Biochemist: The target is a UspA-like universal stress protein from Rhizobium, possibly just one domain of it, and the binder is a 73-residue minibinder.

Target sequence: MYRTIICGIGMGSRETAIRLLRRAAALLDHGGSIVVLHVVENIPHRHLVDLPEEFETTAMADAERKLVSLCRELGVPATVEVRIGVAASMLVSAAKERSADLILLSSHVPDITDYVISSIVEKVVRHAGCSVFIDRRPDQLQKDEALL

Starting binder: MKKEKIKVIFFKKSDILLQFNEKGEFVGEFFKIKNVEEIVEIFGNLIVEVDGVPNKELTKEALKELMEKLEKL

Folding the sequences together gives this model.
């Protein structure tokens, strides 16, 4: 199985985050570690939209609290890390720094006939020195799944 | 107890493994997979192997083969 897993999680879907964390836990070696990584993108035009000076810092703190809470709820012991930057670059860098042997991401498609490789997936796969798993399921696949 | 078989398609020249659920829906895939045998043990079985790289035609034919094999079980 895998010794060190980077679990790349966005804030847009609780259902997807749960699936990624459960898969990380299922693939983890005994005594292995999971790092949950969320990347807050830079906002190069924030002066134009009058954003607060601390917008990125507030987004980081909010993401950390939510992801820590989710990991506790699921009983998945993980280190939560939030970075600012370009998602693909941050995922590859974090995996290298921690000597990860697996990166988990999501990139939804409706089904296999719509198979495409997104820009972030292509960049991560091209530059990663380890295995990459992509969760493909759309959020509305099954309503009987627990969202809480 | 015998574990339930799961549906996987392995593209062995590109080291890409596609996973499907019991309904034949696409769950996800591994790129640069190194421990295929161990992963198959966890998920039940490796069912279909394909030479080449995933594309619409190869994946569609492999899934058809997978579903035909499952109907015979």
């Amino acid at each position: 199985m895998y010794r060190t897993i980077i679990c790349g999680i966005g804030m847009g879907s609780r259902e997807t985050a749960i699936r990624l964390l459960r898969r990380a836990a299922a693939l983890l070696d005994h005594g292995g570690s999971i790092v949950v990584l969320h990347v807050v993108e830079n906002i190069p035009h924030r002066h134009l939209v009058d954003l607060p000076e601390e917008f990125e810092t507030t987004a980081m703190a909010d993401a950390e609290r939510k992801l820590v809470s989710l990991c506790r709820e699921l009983g998945v012991p993980a280190t939560v890390e939030v970075r600012i930057g370009v998602a693909a670059s941050m995922l590859v860098s974090a995996a290298k720094e921690r000597s990860a042997d697996l990166i988990l991401l999501s990139s939804h498609v409706p089904d296999i006939t719509d198979y495409v490789i997104s820009s972030i997936v292509e960049k991560v796969v091209r530059h990663a020195g380890c295995s990459v798993f992509i969760d493909r399921r759309p959020d509305q696949l099954q309503k009987d799944e627990a969202l809480l | 107890m015998k574990k339930e078989k799961i549906k996987v398609i392995f593209f062995k020249k590109s080291d890409i493994l596609l996973q499907f659920n019991e309904k034949g829906e696409f769950v996800g895939e591994f790129f640069k997979i190194k421990n295929v045998e161990e992963i198959v043990e966890i998920f039940g079985n490796l069912i279909v192997e394909v030479d080449g790289v995933p594309n619409k035609e190869l994946t569609k034919e492999a899934l058809k083969e997978l579903m035909e094999k499952l109907e015979k079980l």

Where is the site?

Structural biologist: The binder's third strand pairs with the target strand around Val132 and Ile134, while its first helix meets the target's N-terminus and Leu27. All structures and binding effects here come from prediction, not laboratory measurement.

Biochemist: What about glutamate in place of the binder's Gln19, arginine in place of Phe31 and lysine in place of Glu37?

Structural biologist: In the baseline, our best design so far, Gln19 hydrogen-bonds to target Arg23, Phe31 rests on target Ile117, Val125 and Ile134, and Glu37 has no lasting contact. Predicted binding is greatly reduced, with no reliable placement. A charge on that hydrophobic patch is a plausible cause.

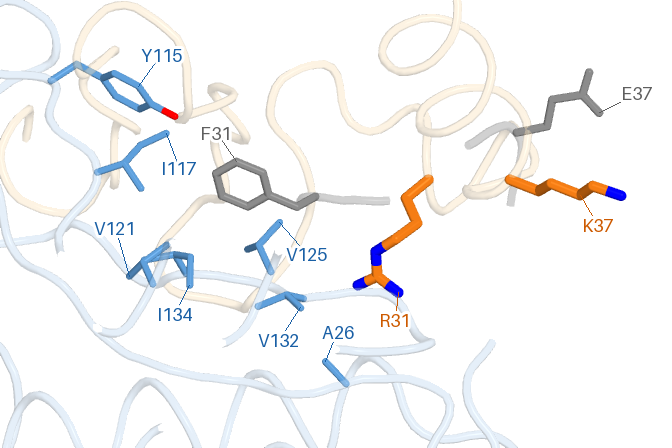
Arg31 and Lys37 overlaid on the baseline pose with target Val125 and Ile134; old side chains are gray, new ones orange and target residues blue. In every panel, a dashed line is a polar contact in that particular model; only those that persist from model to model count as bonds in the text.

Biochemist: And tyrosine in place of Val8, glutamate in place of Gln19 and lysine in place of Ile42?

Structural biologist: Val8 makes no regular contact, Gln19 bonds to target Arg23, and Ile42 touches target Met1. This design is superior by the score, and all three substitutions enter the baseline. Glu19 forms a salt bridge with Arg23, Lys42 still meets Met1, and Tyr8 has no steady partner. The charge pair probably helps, though it isn't isolated.

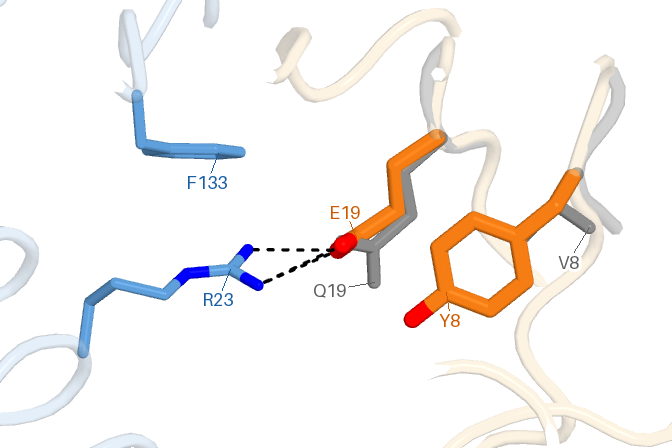
Glu19 and Tyr8 with target Arg23 and Phe133.

Biochemist: Methionine in place of Glu19, with tyrosine in place of both Glu29 and Phe43?

Structural biologist: The glutamates pair with target Arg23 and Arg136 respectively, and Phe43 contacts target Met1, Ala26 and Leu27. The modelled interface deteriorates. Met19 reaches target Phe133, Tyr29 reaches target Val109, and Tyr43 bonds to Ala26's backbone, apparently too little compensation for the lost salt bridges.

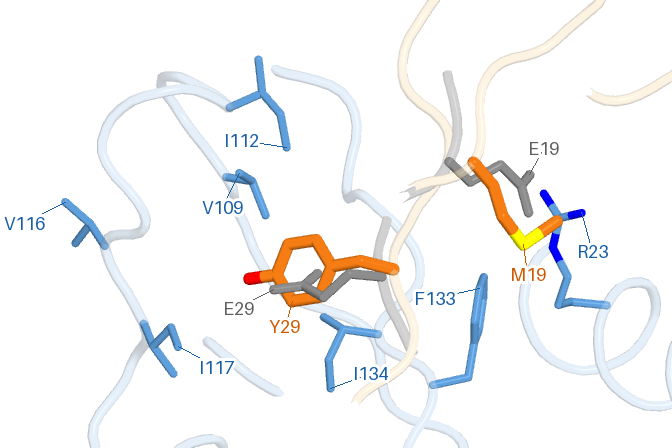
Tyr29 and Met19 with target Arg23, Val109 and Phe133.

Biochemist: What happens with glutamate in place of Leu18, methionine in place of Glu29 and isoleucine in place of Phe31?

Structural biologist: Leu18 grazes target Ile112, Glu29 engages target Tyr115 and Arg136, and Phe31 covers the patch around target Val125. The set is predicted to impair binding severely, leaving the pose uncertain. Methionine cannot form the salt bridge, and the shorter, branched isoleucine may fit the patch poorly.

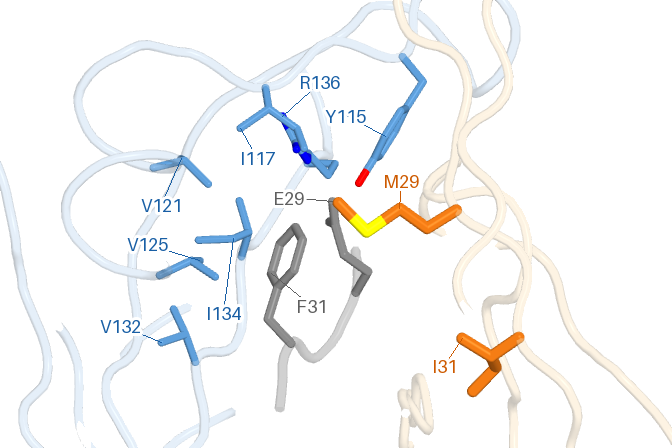
Met29 and Ile31 overlaid on the baseline pose with target Val125, Ile134 and Arg136.

Biochemist: Asparagine in place of Phe20, and isoleucine in place of Pro54?

Structural biologist: Phe20 leans on target Ile112, while Pro54 has no stable partner. The pair is computed to be highly unfavorable, with no dependable docking. So small a contact hardly explains that; the binder's own fold may suffer.

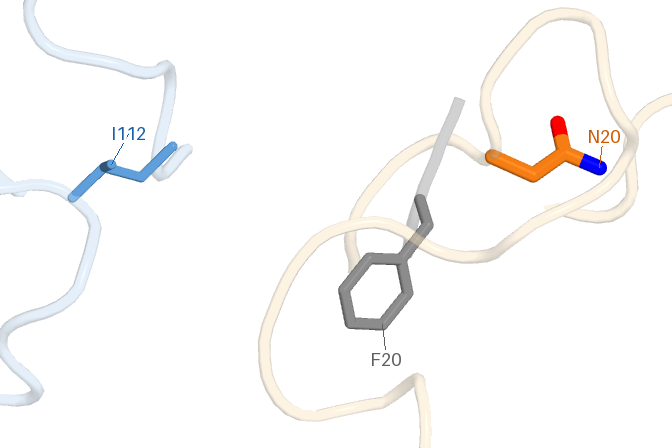
Asn20 with target Ile112.

Biochemist: How about glutamate in place of Phe26, glutamine in place of Phe31 and aspartate in place of Leu63?

Structural biologist: Phe26, in a loop, contacts target Val109, Ile112, Tyr115 and Arg136. Phe31 fills its patch, and Leu63, in the second helix, brushes Ile112. The design is far inferior by the score and finds no clear pose. Three hydrophobic side chains turn polar at once, so any could be responsible.

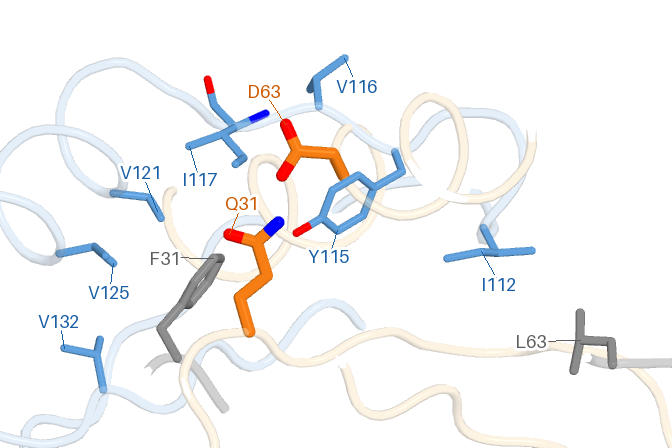
Gln31 and Asp63 overlaid on the baseline pose with target Ile112, Ile117 and Val125.

Biochemist: Arginine in place of Ile33, and aspartate in place of Pro54?

Structural biologist: Ile33 only skims target Tyr2 and Ser131, and Pro54 has no regular contact. Predicted binding is reduced. Arg33 lies against Tyr2 and Asp54 finds no partner, while binder Asn35 loses its hydrogen bond to Tyr2 and binder Lys32 leaves target Cys130. Arginine may unsettle this loop.

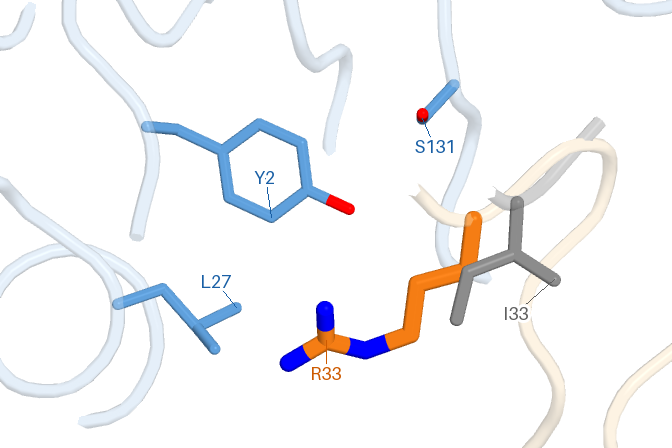
Arg33 with target Tyr2, Leu27 and Ser131.

Biochemist: What of isoleucine in place of Leu18, glutamine in place of Phe30 and serine in place of Asn35?

Structural biologist: Leu18 is marginal, Phe30 nestles against target Tyr2, Leu27 and Phe133, and Asn35 bonds to Tyr2. The modelled interface deteriorates sharply, and no convincing complex emerges. Removing the ring from that hydrophobic cluster is the likeliest cause.

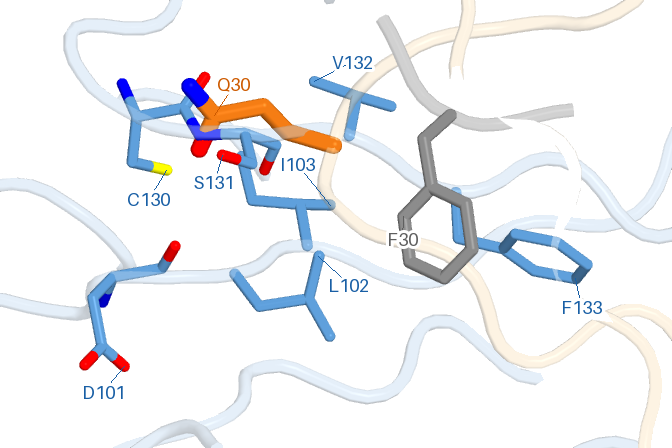
Gln30 overlaid on the baseline pose with target Leu102 and Phe133.

Biochemist: And asparagine in place of Phe30, with glutamine in place of Asn35?

Structural biologist: These alter the same contacts with the cluster and target Tyr2. They are predicted to impair binding greatly, again without a settled pose. A polar amide probably cannot replace the ring, although position 35 changes in both designs too.

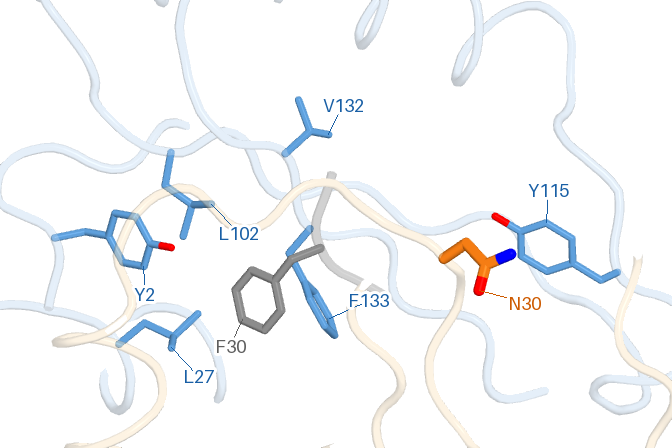
Asn30 overlaid on the baseline pose with target Tyr2, Leu27 and Phe133.

Biochemist: Glutamate in place of Gly28, leucine in place of Ile33 and tyrosine in place of Ile39?

Structural biologist: Gly28, on the pairing strand, lightly touches target Phe133, Ile134 and Arg136. Ile33 skims target Tyr2, and Ile39 meets target Met1. The combination is computed to be very unfavorable, with the binder's placement unresolved. There may be no room for a side chain at 28.

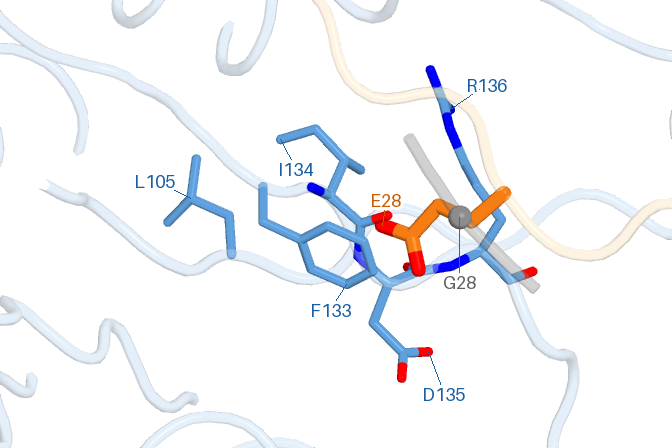
Glu28 overlaid on the baseline pose with target Phe133, Ile134 and Asp135.

Biochemist: How do methionine in place of Phe31, tyrosine in place of Lys32 and leucine in place of Lys56 fare?

Structural biologist: Phe31 occupies its patch, Lys32 hydrogen-bonds to the backbone of target Val125 and Ala128, and Lys56 touches target Thr113. Predicted binding is essentially unchanged, so the baseline stays. Met31 keeps target Val125 and Ile134, Tyr32 rests on Val125 without lysine's side-chain bonds, and Leu56 loses contact. Flexible, nonpolar methionine seems an adequate stand-in for the ring.

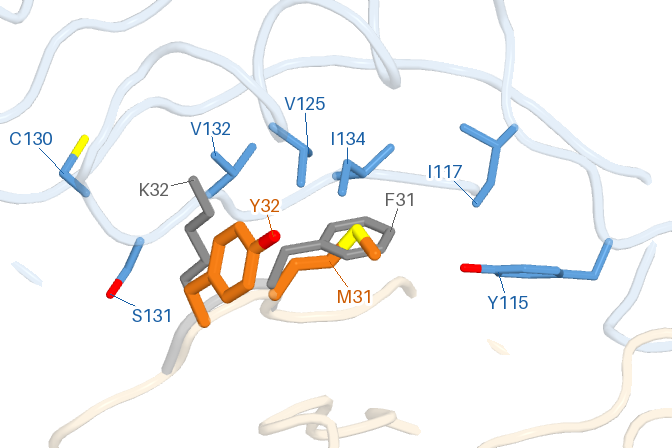
Met31 and Tyr32 with target Val125, Ser131 and Ile134.

Biochemist: Isoleucine in place of Glu19, and leucine in place of Glu38?

Structural biologist: Glu19 pairs with target Arg23, and Glu38 bonds to the backbone of target Met1. This design is inferior by the score. Ile19 touches target Phe133 and Leu38 still touches Met1, but both polar links vanish. As with methionine at 19, nonpolar contact seems a poor trade for the charge pair.

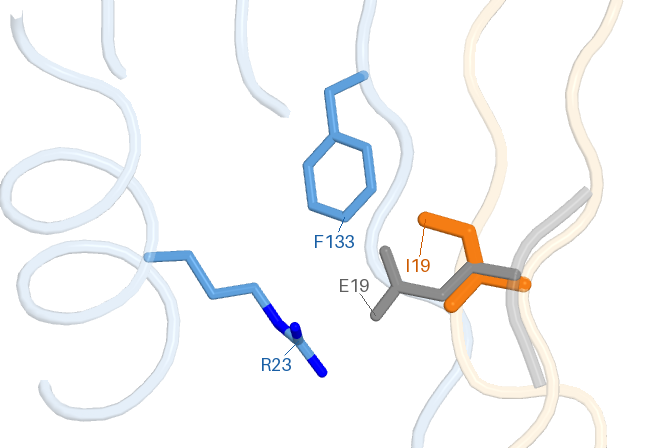
Ile19 with target Arg23 and Phe133.

Biochemist: Proline in place of Glu29, and valine in place of Asn35?

Structural biologist: Besides its salt bridge, Glu29 pairs backbone to backbone with target Ile134; Asn35 bonds to target Tyr2. Predicted binding is drastically reduced, and no pose is trustworthy. Proline lacks both the charge and a backbone NH, so it probably disrupts the strand pairing.

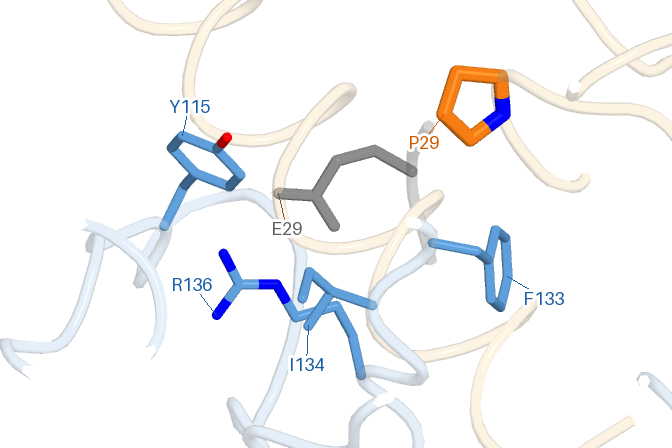
Pro29 overlaid on the baseline pose with target Ile134 and Arg136.

Biochemist: What about isoleucine in place of Phe20 and phenylalanine in place of Ile39?

Structural biologist: The original residues touch target Ile112 and Met1, respectively. The design is about level by the score and isn't kept. Ile20 just grazes Ile112, while Phe39 spans target Met1, Tyr2 and Leu27. Binder Asn35 loses its bond to Tyr2, so gains and losses may cancel.

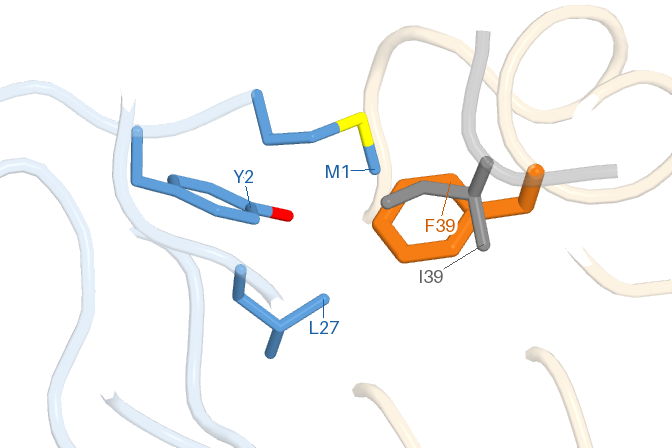
Phe39 with target Met1, Tyr2 and Leu27.

Biochemist: Glutamate in place of Phe26, and alanine in place of Leu46?

Structural biologist: Phe26 lies on target Val109, Ile112, Tyr115 and Arg136, whereas Leu46, in the fourth strand, has no lasting contact. The modelled interface improves, and both substitutions join the baseline. Glu26 merely brushes Arg136, and Ala46 stays off the target. Contacts with Ile112 and Tyr115 fall away, while binder Glu4 gains a salt bridge to target Arg137. Acidity may suit this arginine-bearing loop, but neither substitution is isolated. The earlier loss with Glu26 thus probably involves its companions.

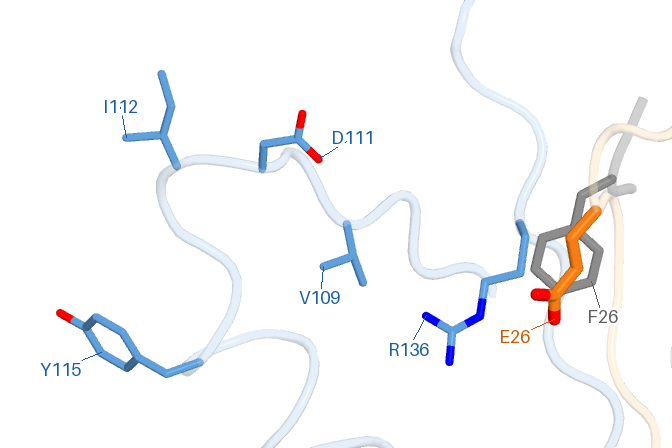
Glu26 with target Ile112, Tyr115 and Arg136.

Biochemist: Lysine in place of Tyr8, tyrosine in place of Phe31 and arginine in place of Lys32?

Structural biologist: Tyr8 lightly touches target Arg23, Phe31 sits on target Val125 and Ile134, and Lys32 bonds to the target backbone nearby. These are computed to be strongly unfavorable. Tyr31 keeps its contacts and Arg32 adds a bond to target Arg126's backbone, but Lys8 brings positive charge close to Arg23, and binder Glu4 loses its salt bridge. Repulsion may contribute, as may a hydroxyl on the hydrophobic patch.

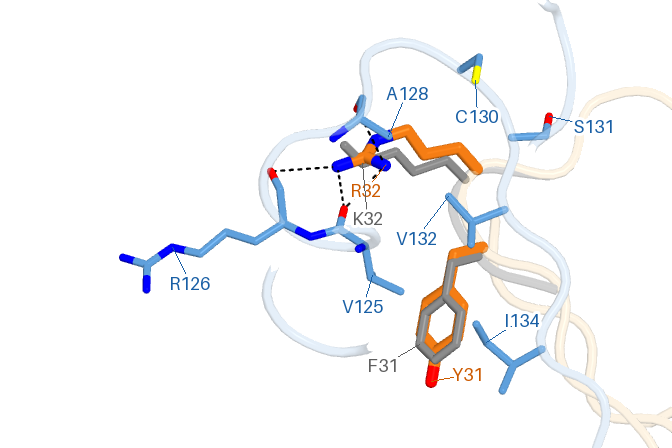
Arg32 and Tyr31 with target Val125, Arg126 and Ile134.

Biochemist: Which design is best overall?

Structural biologist: The one carrying Tyr8, Glu19, Glu26, Lys42 and Ala46. It is superior to the start by the score, with a confidently predicted interface.

Final binder: MKKEKIKYIFFKKSDILLEFNEKGEEVGEFFKIKNVEEIVEKFGNAIVEVDGVPNKELTKEALKELMEKLEKL

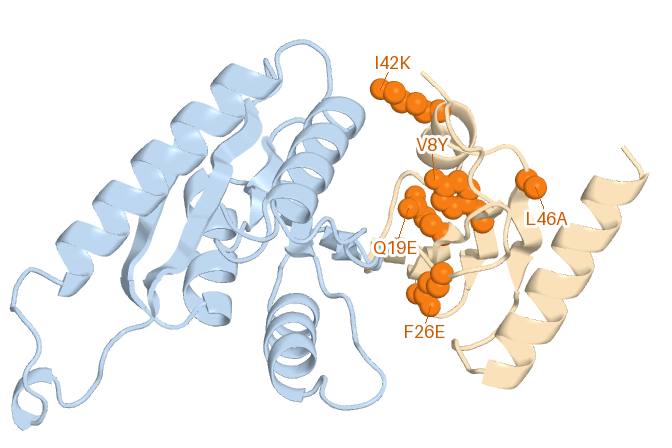
The final complex, with the target pale blue, the binder pale orange and side chains differing from the start as orange spheres.

Biochemist: So what does this target want?

Structural biologist: The predictions favor a strand in which binder positions 27, 29 and 31 pair with the backbone of target Arg136, Ile134 and Val132. They favor phenylalanine at 30 against target Leu27 and Phe133, and phenylalanine or perhaps methionine at 31 against target Val125 and Ile134. Binder glutamates at 4, 19 and 29 complement target Arg137, Arg23 and Arg136, while the first helix covers target Met1 and Leu27. Packing on target Ile112 and Tyr115 appears dispensable.

Since the substitutions come in groups, the cautions are inferences: avoid polar side chains at 30 and 31, bulk at 28, proline at 29, loss of the acids at 19 and 29, and positive charge near target Arg23.